The site on ImmR, an HTH-type transcriptional regulator from Pseudomonadota, poses a mixed chemical problem. Its helices and connecting loops set aliphatic side chains among acidic and basic ones, so a binder has to cover nonpolar surface while accommodating charges of both signs. The binder here was an antibody Fv, with residues numbered sequentially along each chain. All structures and binding outcomes were computed predictions rather than measurements.

Target sequence: MHSSSVEDQDRLRLAERLRDAREYVGLSQDEVAHALGVSRPAVTNIESGNRKVEATELSKLAKLYRKSMEYLMTGRDPAPSGPTQLAFLARAVNGLSQQDIDEVARFAEFLKHKGQ

Starting heavy and light chains: VH: QVQLVQSGAEVKKPGSSVKVSCKASGYGFTDIASSWVRQAPGQGLEYLGIIWFEIDTANYNEKFKGRVTITADKSTSTAYMELSSLRSEDTAVYYCARRLLLKNKGGEVVHVWGQGTMVTVSS VL: DVVMTQSPLSLPVTLGQPASISCRSSQSLVDSDGYRLLYWFQQRPGQSPRRLIYEVSNRDSGVPDRFSGSGSGTDFTLKISRVEAEDVGVYYCMQSLILPGTFGQGTKLEIK

Structure prediction before any mutation:
């Protein structure tokens, strides 16, 4: 029965991060309820972990609080994924023609499909 | 620093509409919300409504019975307030207030007021 | 709507003396987790309002420490420990816990 205990802890941690993010930007629960199109008790229940957050609701809350969905879900800020790798790639494509850049982009798309 | 600049004074006839703009200019911020407040001559402050920029959702003071529309243009950091079916008692200074997230301060939230826009409703 | 009631509405004060302004809400302003959304604004003559106090008791940046806010539930107070000439103006409390936000009537502080 590990999944239910882990799920409960994840929901409680999400609820805490949502409350903290709301308070940091200075929003009331009523403001959030209005922005989501739900009742104020629904926001209270989300922030106490007594109500599951729907995916569309979480997306709106992330935008409203200026937080990433990764941070809200996991407690970790999204590190710039591969900042050294992205800087290297940016330098590698610097000076290429638009034609060559388009070809690199097509190859990247091919690799993404290949992995499916 | 961030400055809010509102559109200029307006003189309107009863029954018409007015649209007041409020632009945030400066560096290193993102918009959270813009609220609108008015002040009739010699009177106190009255809340009109608020808009949340990222989700383009607004809430209004019911006293205006659907006469107020608040919109935003996120790309220009500009909020708009339109008041329709104007009456003489709508003569007031209209203020915008903005809640901003400062990027270069690690996410400090600040609250700034515009200079106000005088709207006069008379024949 | 939440009704905000200020007293007094007119407050003549001698320079250097304390001033106290009361604000009462028609509903409790405590969120479910104790979060309190009560603000104080100052409007000097001929100027836009500015925020002095947020969340009951926190001074905004640049606000002198002679200003303090307190209260809970429905009763809130702004105090000025030693009134200075620059403190002349109208003071408003405001709540934003329950939409729409609502202001008190204002308290005009004057030097007598």
């Amino acid at each position: 029965m590990h999944s239910s205990s882990v799920e409960d802890q994840d929901r409680l941690r999400l609820a805490e991060r949502l409350r903290d993010a709301r308070e940091y930007v200075g929003l009331s629960q009523d403001e959030v309820a209005h922005a989501l199109g739900v009742s104020r008790p629904a926001v209270t229940n989300i922030e106490s972990g007594n109500r599951k957050v729907e995916a569309t609701e979480l997306s709106k809350l992330a935008k409203l609080y200026r937080k990433s969905m990764e941070y809200l879900m996991t407690g970790r800020d999204p590190a710039p994924s591969g900042p050294t790798q992205l800087a290297f790639l940016a330098r590698a494509v610097n000076g290429l023609s638009q034609q060559d850049i388009d070809e690199v982009a097509r190859f990247a798309e091919f690799l993404k499909h290949k992995g499916q | 620093q961030v400055q809010l600049v509102q559109s200029g004074a307006e003189v309107k006839k009863p029954g018409s509409s007015v649209k007041v703009s409020c632009k945030a200019s400066g560096y290193g911020f993102t918009d959270i919300a813009s609220s609108w407040v008015r002040q009739a001559p010699g009177q106190g402050l009255e809340y009109l409504g608020i808009i949340w920029f990222e989700i383009d959702t607004a809430n209004y003071n019911e006293k205006f019975k659907g006469r107020v529309t608040i919109t935003a243009d996120k790309s220009t950091s500009t909020a708009y307030m339109e008041l329709s079916s104007l009456r003489s008692e709508d003569t007031a200074v209209y203020y915008c207030a903005r809640r901003l997230l400062l990027k270069n301060k690690g996410g400090e939230v600040v609250h700034v007021w515009g200079q106000g826009t005088m709207v006069t409703v008379s024949s | 709507d939440v009704v905000m009631t200020q007293s007094p509405l007119s407050l003549p004060v001698t320079l250097g003396q304390p001033a106290s302004i009361s604000c009462r809400s028609s509903q409790s302003l405590v969120d479910s987790d104790g979060y309190r959304l009560l603000y104080w604004f100052q409007q000097r003559p001929g100027q836009s309002p500015r925020r002095l106090i947020y969340e009951v008791s926190n001074r905004d940046s640049g606000v002198p420490d002679r200003f303090s806010g307190s209260g809970s539930g429905t009763d809130f107070t702004l105090k000025i420990s030693r009134v200075e000439a620059e403190d002349v103006g109208v003071y408003y409390c405001m709540q934003s816990l329950i939409l729409p936000g609502t202001f008190g009537q204002g308290t005009k502080l004057e030097i007598k």

## Step 1: Two light-chain arginines

The binder bearing light Tyr35 to Arg and light Ser96 to Arg was predicted to stick to the target less well than the starting design, which remained the current lead. Light Tyr35 had rested against target Glu23 and hydrogen-bonded to its backbone, while the backbone of light Ser96 had bonded to target Ser28. The variant could not be placed reliably, so its contacts offered no explanation.

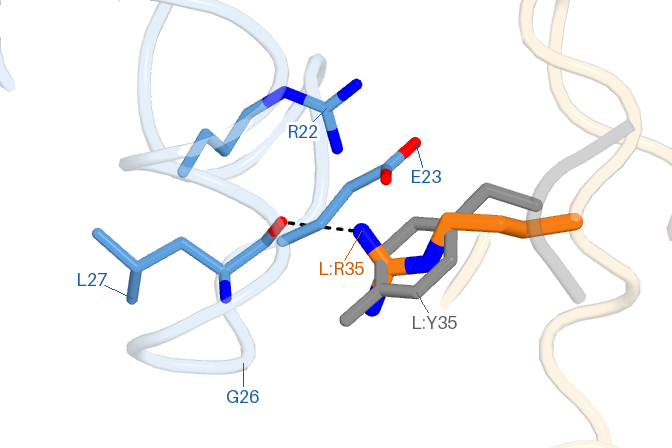
Light Tyr35 to Arg near target Arg22 and Glu23, with the old side chain gray, the new one orange and target residues blue. Dashes in these pictures mark polar contacts in a single prediction; the discussion ignores those that don't recur across predictions.

## Step 2: Heavy 30 and 52, light 35

A variant combining heavy Thr30 to Ile, heavy Trp52 to Phe and light Tyr35 to Arg was computed to bind more strongly and became the current lead. Heavy Phe52 kept the tryptophan's contacts with target Glu31 and Leu64, gave up His34 and reached Leu27 and Ala35. The smaller ring may have fitted this nonpolar patch better, though no single edit could take the credit.

Heavy Ile30 stayed against target Arg66. Light Arg35 still touched target Glu23, but lacked the hydrogen bond and lay near the like charge of target Arg22. Heavy CDR-H3 traded its backbone bonds to target Tyr24 for a contact through heavy Leu101.

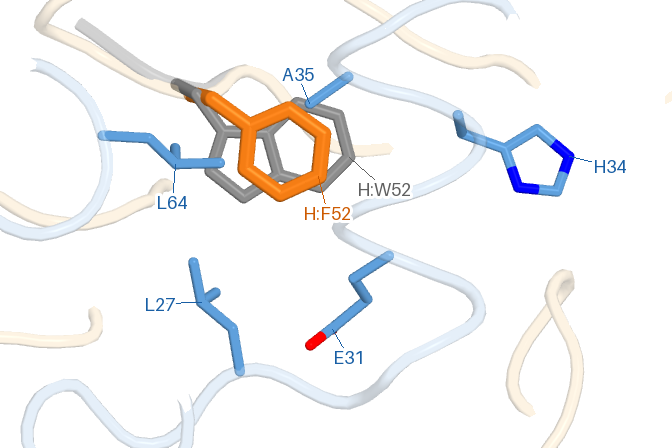
Heavy Trp52 to Phe among target Leu27, Glu31, His34, Ala35 and Leu64.

## Step 3: A longer acid at light 31

Following light Asp31 to Glu, predicted binding strengthened, and the edit was carried forward. The aspartate, paired with target Arg22 at the outset, had by now been left grazing target Arg40. Glutamate restored the salt bridge, lay against target Ser28 and Gln29, and hydrogen-bonded to the Gln29 backbone. Its extra methylene probably supplied the necessary reach.

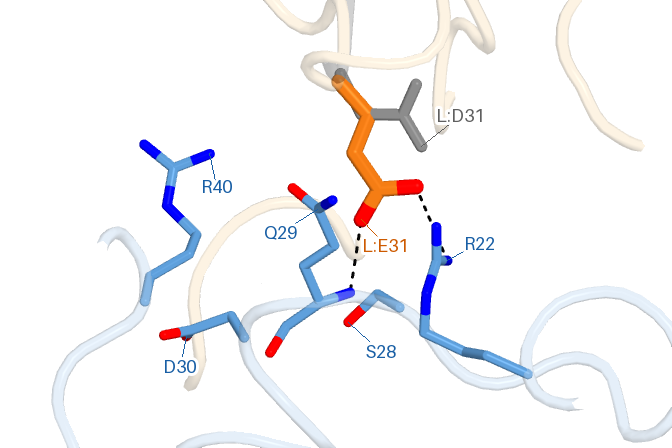
Light Asp31 to Glu beside target Arg22, Ser28, Gln29 and Arg40.

## Step 4: Histidine at heavy 52

The model suggested that heavy Phe52 to His greatly hindered recognition, so phenylalanine stayed. Histidine retained target Glu31 but lost Leu27, Ala35 and Leu64, and heavy Ile32 and Ile55 also lost nonpolar contacts. A smaller, more polar ring apparently could not hold this hydrophobic cluster together.

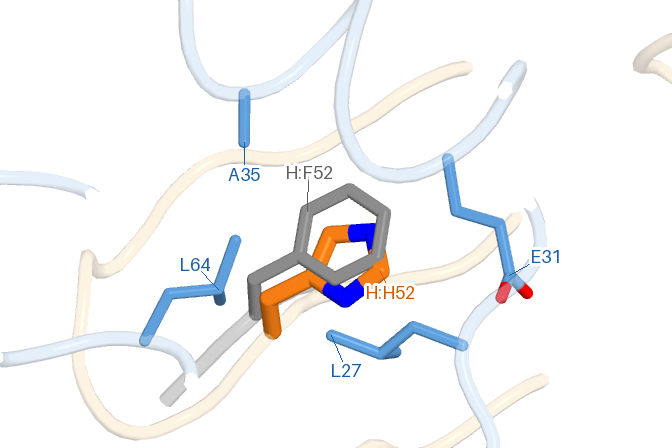
Heavy Phe52 to His with target Leu27, Glu31, Ala35 and Leu64.

## Step 5: Isoleucine at heavy 109

When heavy Val109 to Ile was applied, computed binding stayed about flat, and the edit was not kept. Both side chains rested on target Val25, so the added carbon seemed to find nothing more to cover.

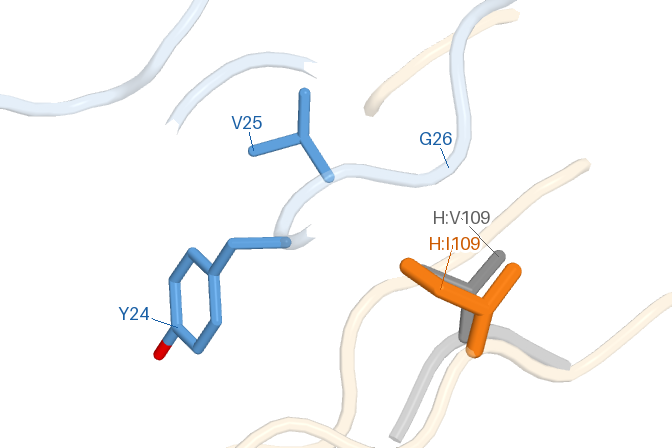
Heavy Val109 to Ile near target Tyr24, Val25 and Gly26, with the old binder laid onto the new pose.

## Step 6: Revisiting heavy 52 and light 31

With heavy Phe52 to Trp and light Glu31 to Asp present, the modelled hold loosened sharply, and the current lead stood. Aspartate gave up the salt bridge to target Arg22 and the bond to target Gln29, consistent with step 3. Tryptophan touched the same residues as phenylalanine, although neighbouring heavy-chain contacts with target Leu27, Ala35 and Arg66 disappeared. Its bulk may have displaced those neighbours, but its share of the loss was not isolated.

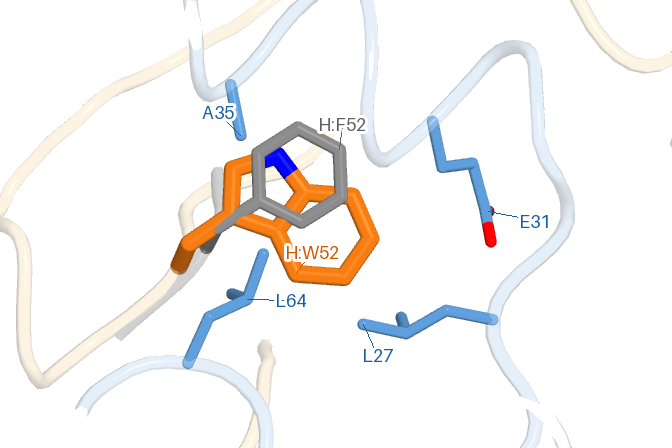
Heavy Phe52 to Trp with target Leu27, Glu31, Ala35 and Leu64.

## Step 7: CDR-H2 and light 35

The binder bearing heavy Phe52 to Thr, heavy Ile55 to Gly, heavy Asn59 to Asp and light Arg35 to Met was predicted to stick far less well and was dropped. In the current lead, heavy Phe52 and Ile55 both covered target Ala35 and Leu64, heavy Asn59 hydrogen-bonded to target His34, and light Arg35 touched target Glu23. No dependable complex emerged, so the removal of nonpolar bulk was only a plausible cause.

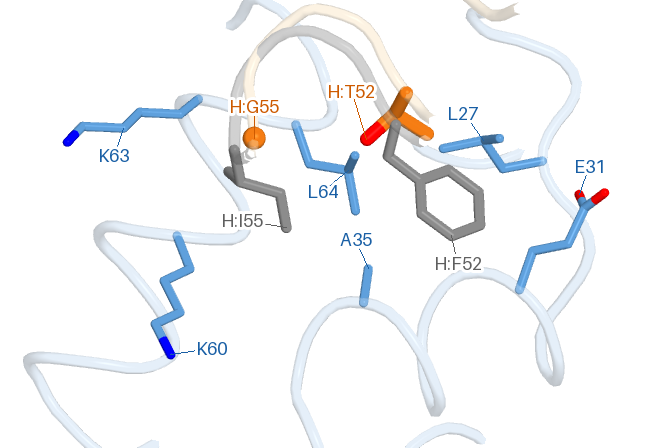
Heavy Phe52 to Thr and Ile55 to Gly near target Leu27, Ala35 and Leu64, with the variant laid onto the earlier pose.

## Step 8: Heavy 52, light 33 and 35

A variant with heavy Phe52 to Ser, light Asp33 to Arg and light Arg35 to Gln was computed to bind far more weakly and was set aside. Its position on the target was uncertain. Serine removed the ring from the nonpolar patch, arginine replaced an acid that had paired with target Arg22, and glutamine changed the residue facing target Glu23. Any of these could have contributed.

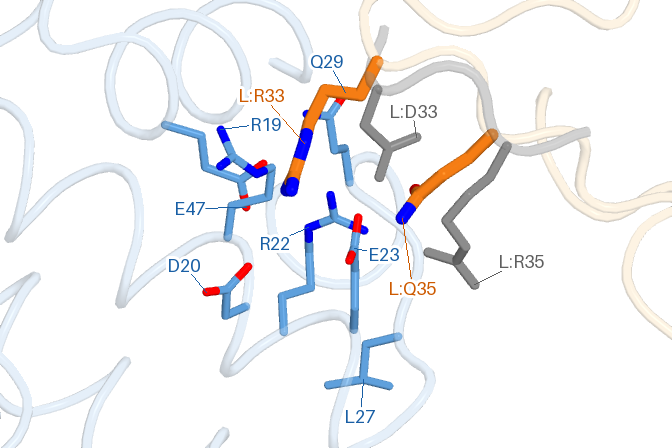
Light Asp33 to Arg and Arg35 to Gln near target Arg19, Arg22 and Glu23, with the variant laid onto the earlier pose.

## Step 9: Heavy 111 and light 98

Following heavy His111 to Glu and light Ile98 to Gln, predicted binding grew stronger, and both edits entered the current lead. Heavy 111 had no persistent target contact in either form, while light 98 went from brushing target Asp30 to brushing Arg40 as well. Elsewhere, light Leu97 engaged target Arg40, partly through a backbone hydrogen bond, heavy Val109 reached target Gly26, and light Leu37 slipped from target Ser28. The benefit may therefore have been indirect.

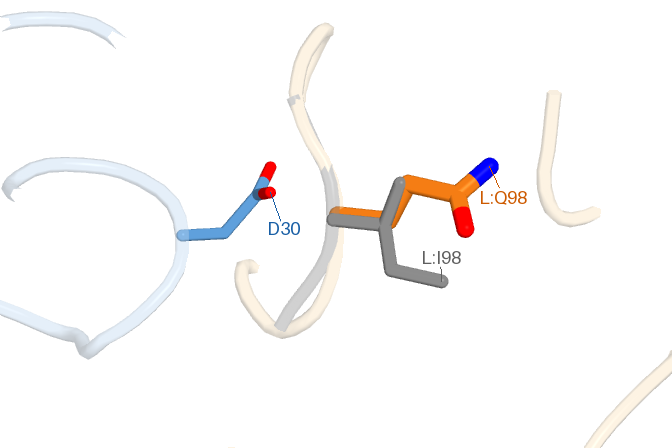
Light Ile98 to Gln beside target Asp30, with the old binder laid onto the new pose.

## Step 10: Arginine at light 96

The model suggested that light Ser96 to Arg left recognition about the same, and serine stayed. A marginal contact with target Ser28 became a hydrogen bond from the binder's backbone, while heavy Val109 lost target Gly26. The new charge found no salt-bridge partner on the target.

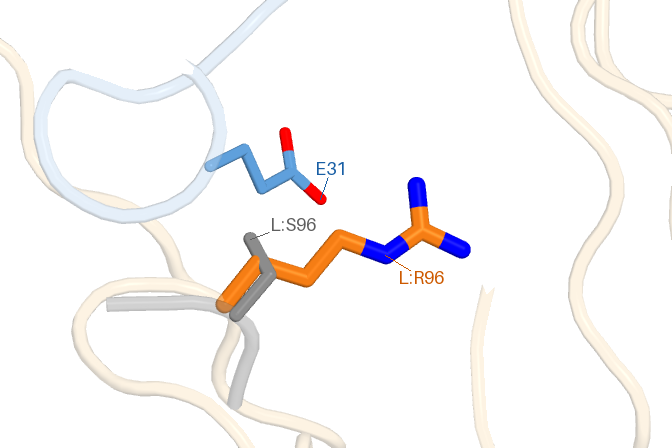
Light Ser96 to Arg with target Glu31.

## Step 11: Heavy 32, 55 and 103

When heavy Ile32 to Tyr, Ile55 to Tyr and Lys103 to Ser were applied, computed binding fell steeply, and none was kept. Heavy 32 retained target Val25 but exchanged Leu27 for Arg66. Heavy 55 left target Ala35, Lys63 and Leu64 for Leu36 and Lys60, and heavy 103 remained without a stable partner. Despite new hydrogen bonds, heavy Phe52 lost target Leu64, suggesting that the tyrosines crowded the hydrophobic cluster.

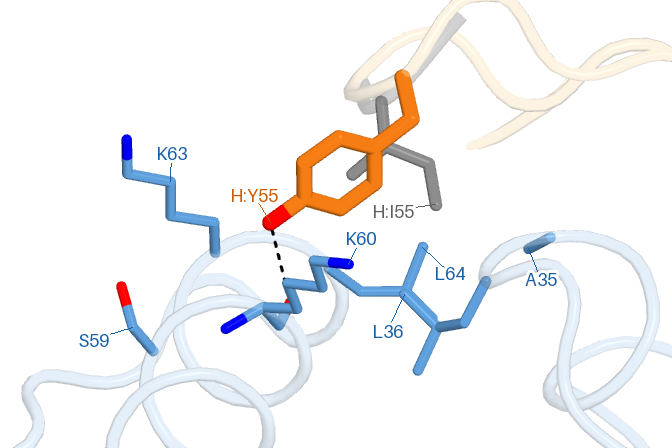
Heavy Ile55 to Tyr among target Ala35, Leu36, Lys60, Lys63 and Leu64.

## Step 12: Heavy 27, 52 and 59, light 97

With heavy Tyr27 to Glu, heavy Phe52 to Tyr, heavy Asn59 to Tyr and light Leu97 to Gly, the modelled hold loosened greatly, leaving the current lead unchanged. Heavy 52 lost target Glu31, and heavy 59 still touched target His34 but no longer hydrogen-bonded to it. Light 97 kept only its backbone bond to target Arg40, while heavy 27 had no lasting contact either way. These losses may together have outweighed gains such as a salt bridge from light Glu31 to target Arg40.

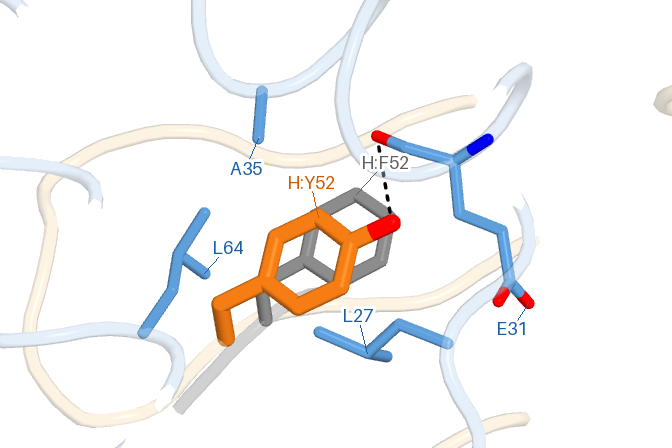
Heavy Phe52 to Tyr with target Leu27, Glu31, Ala35 and Leu64.

## Step 13: Heavy 32, light 32 and 97

The binder bearing heavy Ile32 to Leu, light Ser32 to Arg and light Leu97 to Glu was predicted to stick much less well and was discarded. Heavy Ile32 had covered target Val25 and Leu27, light Ser32 had hydrogen-bonded to target Gln29, and light Leu97 had lain against target Arg40. Without a trustworthy model of the new complex, the cause remained open.

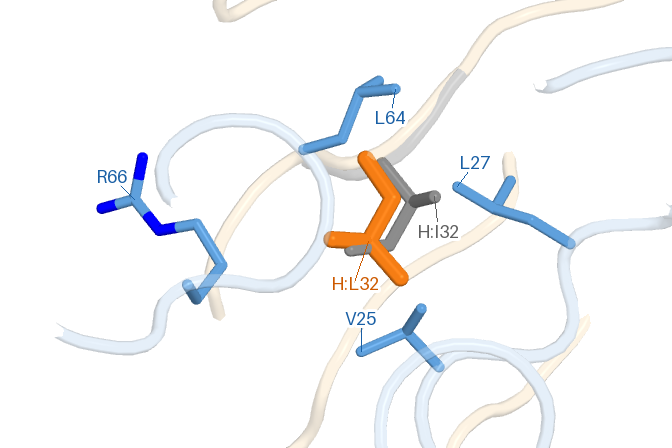
Heavy Ile32 to Leu near target Val25, Leu27, Leu64 and Arg66.

## Step 14: Heavy 108, light 37, 96 and 97

A variant combining heavy Glu108 to Lys with light Leu37 to Gln, Ser96 to Arg and Leu97 to Phe was computed to bind more strongly and became the current lead. Light Gln37 settled against target Ser28 and the backbone of light Arg96 bonded to it, where their predecessors had only skimmed it. Light Phe97 preserved the contacts with target Arg40, and heavy 108 had no consistent partner before or after. Light Ser32 added a backbone bond to target Gln29, while heavy Ile55 shifted from target Ala35 and Lys63 to Lys60.

A closer fit around target Ser28 and Gln29 may explain the gain. Light Arg96 alone had made little difference in step 10, and the other edits were not separated.

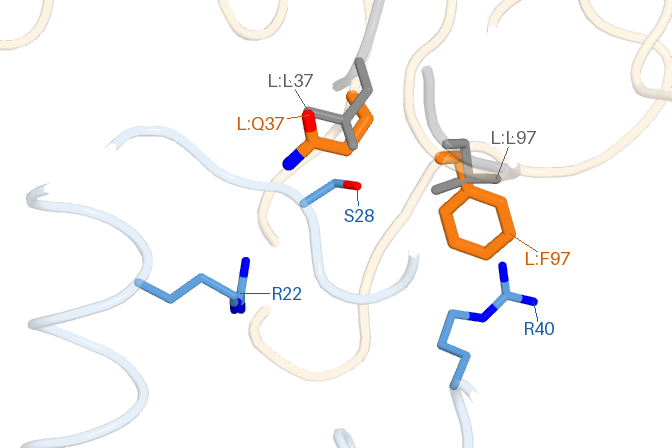
Light Leu97 to Phe and Leu37 to Gln with target Arg22, Ser28 and Arg40.

## Step 15: Heavy 100 and 103

Following heavy Leu100 to Phe and Lys103 to Leu, predicted binding was about as strong as before, and neither edit was adopted. Neither position engaged the target consistently in either design, so the added hydrophobicity probably went unused. Light Asp33 picked up a contact with target Arg19, to no evident benefit.

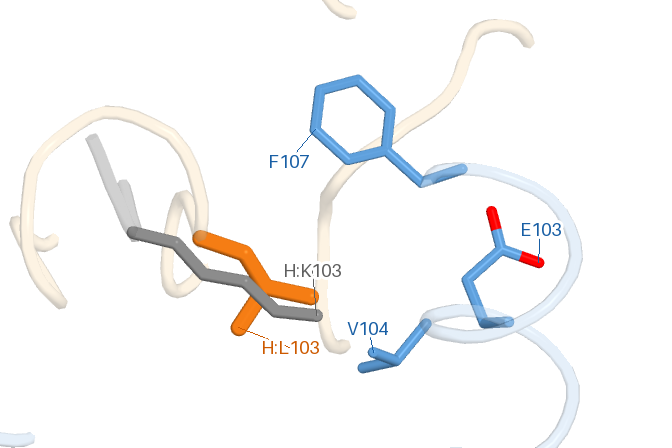
Heavy Lys103 to Leu with target Glu103, Val104 and Phe107.

## The resulting design

The best design came from step 14 and was predicted to bind far better than the start, with a confidently modelled interface. It carried heavy Ile30, Phe52, Lys108 and Glu111, together with light Glu31, Arg35, Gln37, Arg96, Phe97 and Gln98.

Final heavy and light chains: VH: QVQLVQSGAEVKKPGSSVKVSCKASGYGFIDIASSWVRQAPGQGLEYLGIIFFEIDTANYNEKFKGRVTITADKSTSTAYMELSSLRSEDTAVYYCARRLLLKNKGGKVVEVWGQGTMVTVSS VL: DVVMTQSPLSLPVTLGQPASISCRSSQSLVESDGRRQLYWFQQRPGQSPRRLIYEVSNRDSGVPDRFSGSGSGTDFTLKISRVEAEDVGVYYCMQRFQLPGTFGQGTKLEIK

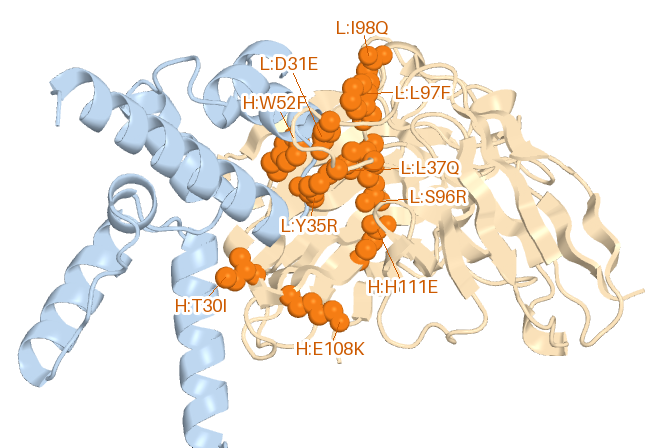
The whole final complex, with the target pale blue, the binder pale orange and side chains that differ from the start as orange spheres.

## What this target wants

On the heavy chain, the predictions favored phenylalanine at 52, flanked by isoleucines at 32 and 55, over the patch formed by target Val25, Leu27, Ala35 and Leu64. Salt bridges from heavy Glu54 to target Arg66 and from heavy Arg99 to target Glu31 bordered this cluster, though neither was tested by an edit.

On the light chain, the clearest preference was for glutamate at 31, an acid long enough to reach both target Arg22 and the Gln29 backbone. The favored design also set light Asp33 against target Arg22, polar light Ser32 and Gln37 against target Gln29 and Ser28, and a large hydrophobic residue at light 97 against target Arg40. Support for those choices came only from combined edits.

Extra hydrophobicity in heavy CDR-H3 brought no predicted gain. The predictions argued directly against histidine at heavy 52. They also disfavored combinations that put small or polar residues there, placed tyrosines at heavy 32 and 55, or introduced arginine at light 32 or 33.